Designing an antibody Fv against a TLDc domain-containing protein from Enterobacterales

Target sequence: MQLLSLRTIDGDTLYLKFRNVITEAFLDTPTKSYDFFGDVVLSQCINGSLIFALEYGSPYIKGCLVTGWENGFKGKNSPEGFCFAERNIPEAVWFGKNNILIIIRNQMDVGTWKGKYIIYDNAKKSGERAYSSDNLPSKDGYMIFALNK

Starting Fv, with each chain numbered sequentially: VH: DVQLQESGPSLVKPSQTLSLTCSVTGDSIILEVWSWIRKFPGNRLEYMGYVLQKENIYYNPSLKSRISITRDTSKNQYYLDLNSVTTEDTATYYCANLHKGYWGQGTLVTVSA VL: DIVLTQSPATLSVTPGNSVSLSCRASQSVRNFLHWYQQKSHESPRLLIKYANTRDSGIPSRFRGRGRGTRFRLSINSVETEDFGMYFCQQLRQDPLTFGGGTKLEIK

Backbone model:
Amino acid sequence: MQLLSLRTIDGDTLYLKFRNVITEAFLDTPTKSYDFFGDVVLSQCINGSLIFALEYGSPYIKGCLVTGWENGFKGKNSPEGFCFAERNIPEAVWFGKNNILIIIRNQMDVGTWKGKYIIYDNAKKSGERAYSSDNLPSKDGYMIFALNK
Amino acid sequence: DVQLQESGPSLVKPSQTLSLTCSVTGDSIILEVWSWIRKFPGNRLEYMGYVLQKENIYYNPSLKSRISITRDTSKNQYYLDLNSVTTEDTATYYCANLHKGYWGQGTLVTVSA
Amino acid sequence: DIVLTQSPATLSVTPGNSVSLSCRASQSVRNFLHWYQQKSHESPRLLIKYANTRDSGIPSRFRGRGRGTRFRLSINSVETEDFGMYFCQQLRQDPLTFGGGTKLEIK
């Protein structure tokens, strides 16, 4: 699977290429947008998955973990995965038996925010997909990949 | 097409709470930064704050003790509450996604006895 | 807070002539700067995103340039629908801030 950038006079657009299929890189955002214009600040293959992120300015870095590409797209020419949007680049991904966690250090420079970490959990299929915590979950049962930026 | 629409009262009495709703259509509010901005008489714009996630919220320090921004993903809406208003809070209030440049139509809120 | 200073405050121009509007940031915002047009009783309209990229549907007579602390918006061959307020907005650092605006008016 490849992360492709198409450069135009109106900005950059990111695509995923897997075999003969090309699709927009952001899995759960509208396709209308050249809003993928930000700078790529993370692009890394881990455990058969791709994690990427773009910087759009304060307050957020937006990206996705794209999974399932080692097994092809299940009956569709579309990737699977889940997305995040936070102030900081993710520092780790934890692959568990029943879920995947994206670990982001919460760093407050203005306003109020609680919790040392912001944790995205793909087992949360609707509503809020992230929570904050002062402590990381138990490492038992997880393969942990630190992200190198 | 993404559309934002403010709703709420146009007149609020001093010391009361100003409450506004932003309804978003054409996109999910999940994973996007949703802001409130106000424009005072004399055309000065003030960034009030944002909500991104339930726990990722920012308030401008000038308003921190009086402001609350929340969201309801099931209704695809987000909200502004501004407590203890005075006549100096009279302004046109906008909801917006400032990174994508999406703005609502604006709603004038007058604070008057 | 990052202060955005726009100049001039008012710019009078005859339609058909060209103008250039200035936005200066008190510290670097890199390319995290938007330009808006706002006419009376209307919502802001995004013209230029990230310093130099026109938003969809914006005429080519609008052009943004700059990086860091100094930014300009050029309007070549001003048309009658171009009169109104223009302001810059930075998105580098919280709180996000806006310039005081430049009023473009008919000469």

All structures and binding outcomes here are computed predictions, and none is a measurement.

Round 1. Heavy-chain N56D and Y58F leave predicted binding about the same. In CDR-H2, D56 gains a salt bridge with target R87 and a hydrogen bond to W113, but it puts a negative charge beside target E86, formerly a hydrogen-bond partner. These effects may cancel. Heavy-chain F58 rests on target V110 as the tyrosine did. The starting design remains the incumbent, the best so far.

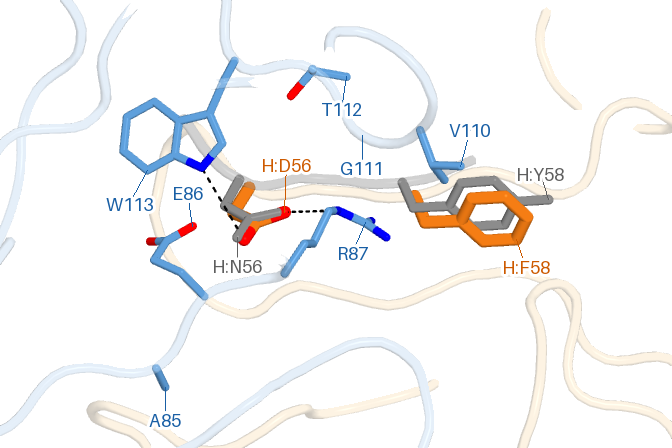
Heavy-chain N56D and Y58F near target E86, R87, V110 and W113, with old side chains gray, new ones orange and target residues blue. Each close-up shows one of several predicted models, with close polar atoms joined by dashes; the text follows the consensus of the predictions, so the two can differ.

Round 2. Heavy-chain Q53H with N56D is predicted to boost binding, and both are carried forward. H53 trades a hydrogen bond to target Y120 for packing against W113. D56 again pairs with target R87, while the backbone of heavy-chain residues 55–57 bonds to target T112 and W113. Since N56D brought no gain alongside Y58F, the histidine is the likelier contributor, though it is not tested alone.

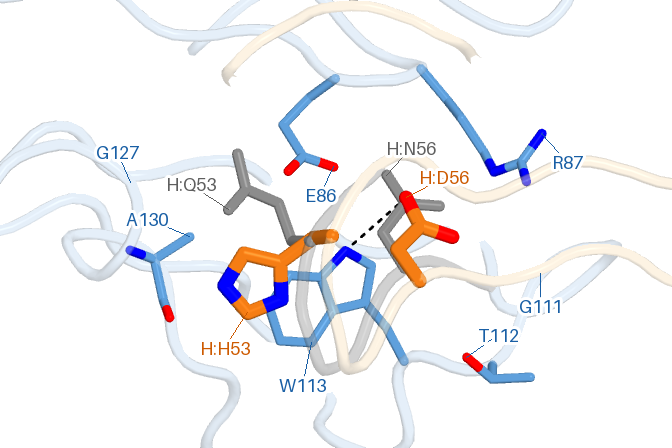
Heavy-chain Q53H and N56D with target E86, R87, T112 and W113.

Round 3. With heavy-chain L31Y and light-chain Y50W and R92K, predicted binding is weaker. In CDR-H1, L31 lay against target C83, F84 and A85; tyrosine leaves that patch for Y120 and the backbone of G127 and R129. Light-chain W50 still packs on target F37 and Y56 but loses the hydrogen bond to the Y56 backbone. Light-chain 92 stays peripheral. Leaving the patch is a plausible cost, and the incumbent stands.

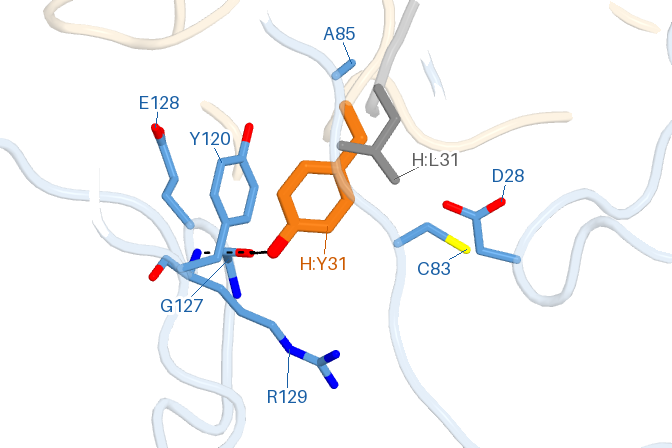
Heavy-chain L31Y among target C83, A85, Y120, G127 and R129.

Round 4. Light-chain R30N and D94N are predicted to diminish binding. R30, in CDR-L1, formed salt bridges with target D39 and E55, whereas asparagine finds no lasting partner. In CDR-L3, N94 keeps the hydrogen bond to target S58 but loses the salt bridge with R87. Removing charge pairs without adding packing probably explains the decline. Neither mutation is kept.

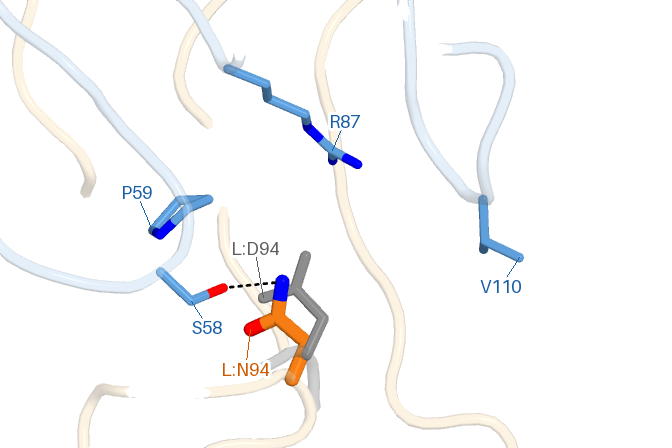
Light-chain D94N beside target S58, P59 and R87.

Round 5. Heavy-chain G26P, L52Y and Y102F make predicted binding much weaker. P26 loses a glancing contact with target P30, and F102 reaches target Y34. In CDR-H2, Y52 retains leucine's contact with target A85, adds Y60, and hydrogen-bonds to Y120 and the A85 backbone. These richer contacts do not explain the result; proline or the bulkier ring might strain the loops. The incumbent stays.

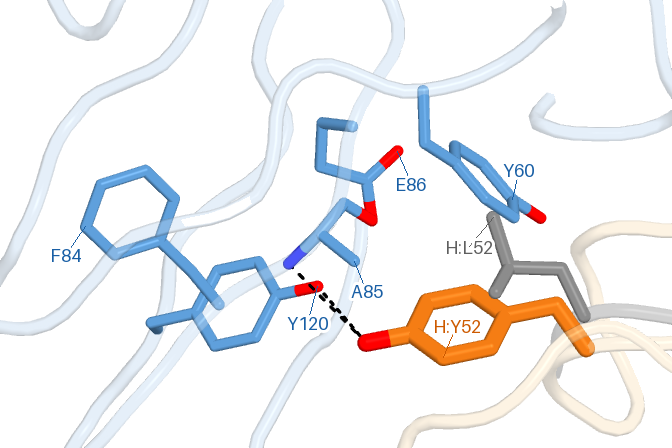
Heavy-chain L52Y near target Y60, A85 and Y120.

Round 6. Predicted binding is stronger with heavy-chain D56N and light-chain N52T and D94M, giving a new incumbent. Restoring N56 gives up the salt bridge with target R87 and the hydrogen bond to W113, but removes the like charge beside E86. Light-chain M94 exchanges its polar bonds for packing across target S58, P59 and V110, a largely nonpolar surface that should suit methionine. Light-chain 52 makes no stable contact either way. Relieved repulsion and added packing may both help.

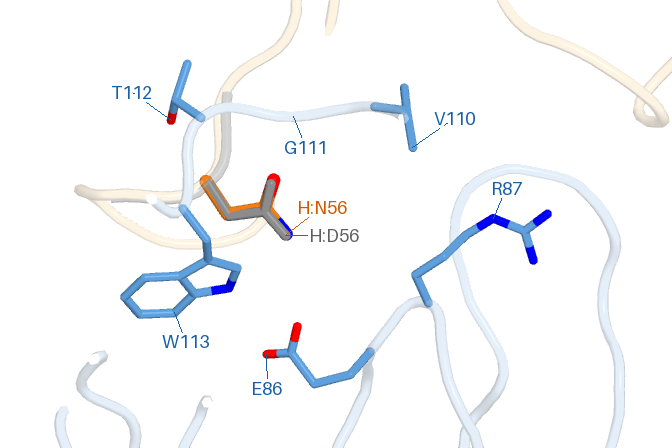
Heavy-chain D56N with target E86, R87, T112 and W113.

Round 7. Heavy-chain I30Y and E32W, both in CDR-H1, give weaker predicted binding and are dropped. Y30 extends the contact with target G127 to S126. W32 lies against target Y34, F36, Y56 and K62, but forfeits glutamate's hydrogen bond to Y60 and salt bridge with K62. Heavy-chain V33 also leaves target P59. Aromatic bulk seems a poor substitute for matched polar partners here.

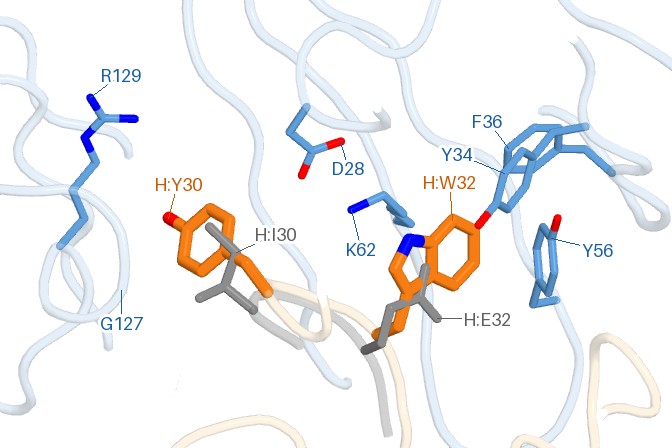
Heavy-chain I30Y and E32W near target Y34, F36, Y56, K62 and G127.

Round 8. Light-chain Y50S and R92D are predicted to boost binding, and both join the incumbent. In CDR-L2, serine gives up the hydrogen bond to the target Y56 backbone and sits against F37. Light-chain K49 gains a salt bridge with target D35, although light-chain D55 also approaches that acid. Light-chain 92 still only grazes target S58. A smaller residue 50 may let the loop settle closer, but the charge reversal at 92 could also matter.

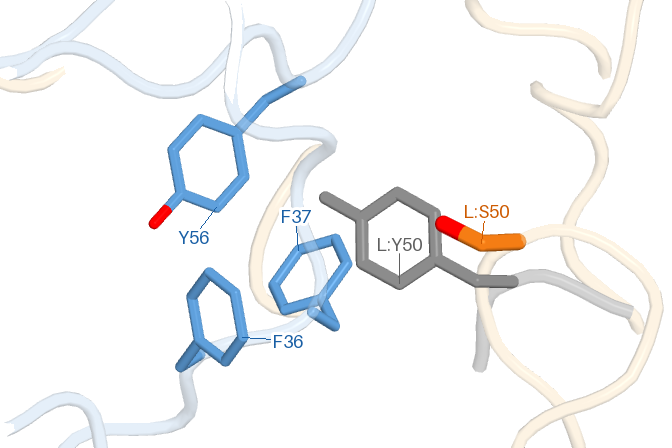
Light-chain Y50S beside target F36, F37 and Y56.

Round 9. Heavy-chain I30V and N56G with light-chain N31S are predicted to diminish binding sharply. V30 keeps the contact with target G127. G56, however, loses the hydrogen bonds to target T112 and scarcely reaches W113, and heavy-chain E55 loses its backbone bonds to both. Light-chain S31 drops a hydrogen bond to target D39. Flexible glycine probably loosens CDR-H2, and the incumbent is retained.

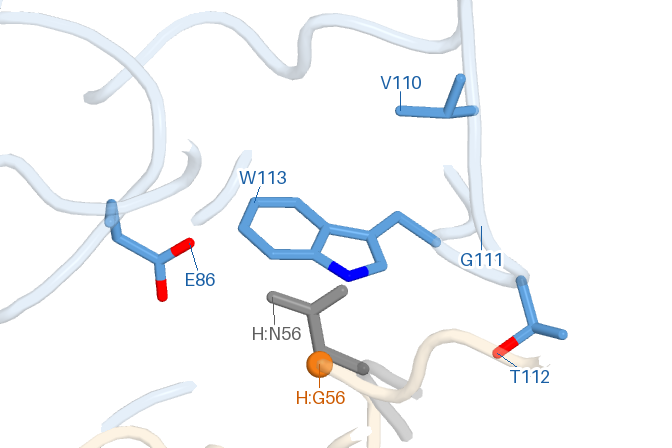
Heavy-chain N56G next to target T112 and W113.

Round 10. Predicted binding is far weaker with heavy-chain L31H and E55L, so neither is adopted. H31 hydrogen-bonds to target D28 and the C83 backbone, but loses A85 and a backbone bond to Y60. L55 moves to target I118, Y131 and S132, abandoning T112 and W113, and heavy-chain H53 leaves W113 too. As in round 9, the loss accompanies a disrupted hold on this target loop.

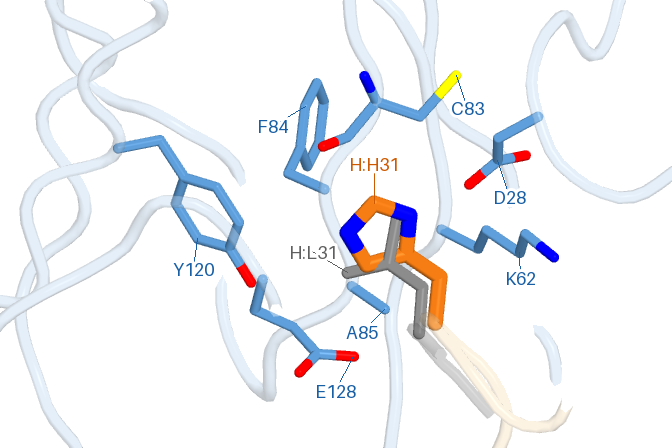
Heavy-chain L31H among target D28, C83, F84 and A85.

Round 11. Heavy-chain Y50F and N56D plus light-chain L96Y leave predicted binding much weaker. F50, in CDR-H2, keeps target V110 but loses P59. D56 again sits between attractive R87 and repulsive E86 on the target, and light-chain Y96 only brushes target S58 and P59. Heavy-chain E32, V33 and H99 each lose a contact with target residues 58–60. Because D56 was tolerated earlier, that disturbance is the likelier cause. The incumbent holds.

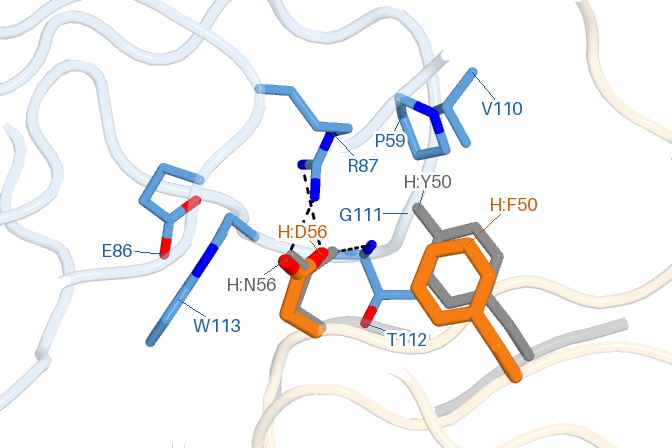
Heavy-chain Y50F and N56D with target P59, E86, R87, V110 and W113.

Round 12. Heavy-chain L31F and Y50H with light-chain F32L are predicted to diminish binding greatly and are discarded. F31 keeps the target C83–A85 patch and adds Y120 and E128, while H50 exchanges target V110 for Y60. In CDR-L1, F32 covered target E55, Y56 and G57, but leucine merely skims G38. The Fv shifts position, perhaps from losing that flat aromatic contact.

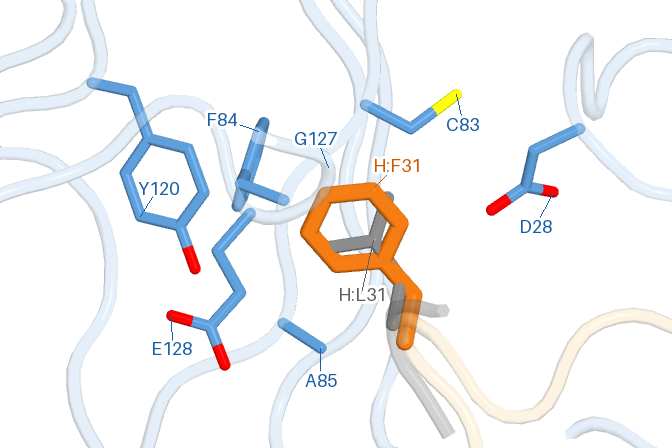
Heavy-chain L31F near target C83, F84, A85, Y120 and E128.

Round 13. With heavy-chain I30P, L52Y and I57P, predicted binding is far weaker. P30 loses target G127, and Y52 again adds Y60 to its A85 contact. I57 used its backbone to hydrogen-bond to target T112; proline, which lacks an amide hydrogen, loses those bonds. The binding pose moves, plausibly because the prolines reshape both loops. The incumbent is unchanged.

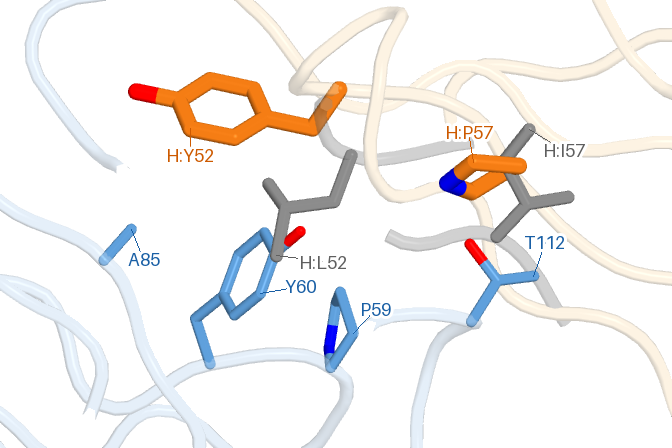
Heavy-chain L52Y and I57P beside target Y60, A85 and T112.

Round 14. Heavy-chain E32L and light-chain F32Q give much weaker predicted binding and are not kept. Leucine touches target K62 but can form neither the salt bridge with it nor the hydrogen bond to Y60. Glutamine bonds to the target G57 backbone yet loses the packing on E55 and Y56. The result echoes rounds 7 and 12, suggesting that both original side chains matter.

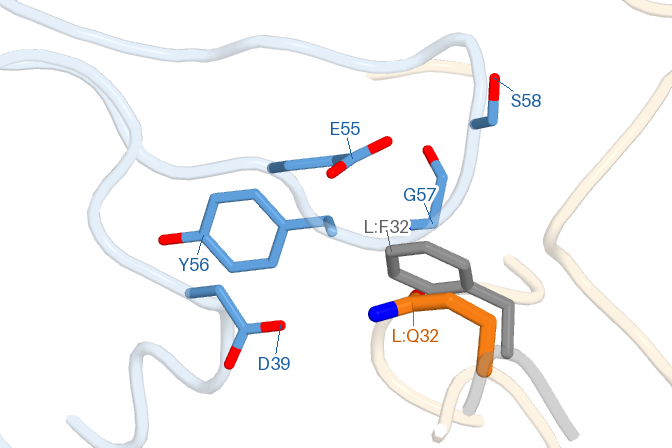
Light-chain F32Q with target E55, Y56 and G57.

The best design overall is the incumbent from round 8, with far stronger predicted binding than the start and a confidently modelled interface. It carries heavy-chain Q53H and light-chain Y50S, N52T, R92D and D94M.

Final sequence: VH: DVQLQESGPSLVKPSQTLSLTCSVTGDSIILEVWSWIRKFPGNRLEYMGYVLHKENIYYNPSLKSRISITRDTSKNQYYLDLNSVTTEDTATYYCANLHKGYWGQGTLVTVSA VL: DIVLTQSPATLSVTPGNSVSLSCRASQSVRNFLHWYQQKSHESPRLLIKSATTRDSGIPSRFRGRGRGTRFRLSINSVETEDFGMYFCQQLDQMPLTFGGGTKLEIK

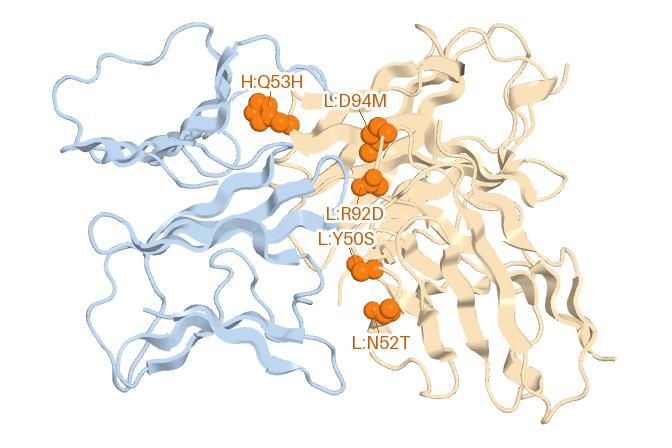
The final complex, with the target pale blue, the binder pale orange and side chains that differ from the start as orange spheres.

What does this target want? Mutations came in groups, so individual preferences are inferences. Around target residues 55–62, the predictions favor aromatic light-chain F32 over Y56 and G57, acidic heavy-chain E32 facing Y60 and K62, and heavy-chain V33, Y50 and H99 along S58–Y60. Nonpolar light-chain M94 spans target P59 and V110.

At target T112 and W113, they favor an intact CDR-H2: H53 for packing, E55 and I57 for backbone hydrogen bonds, and neutral, polar N56. Medium-sized aliphatic side chains, heavy-chain L31 and L52, suit the surface around target A85. On the light chain, R30 and K49 supply positive charge for target E55 and D35, N31 bonds to target D39, and a small residue 50 fits beside target F37.

The predictions disfavor rings at heavy-chain 31 and 52, glycine or proline in the segment holding target T112, and loss of either heavy-chain E32 or light-chain F32. Extra contacts offer little when they displace these anchors.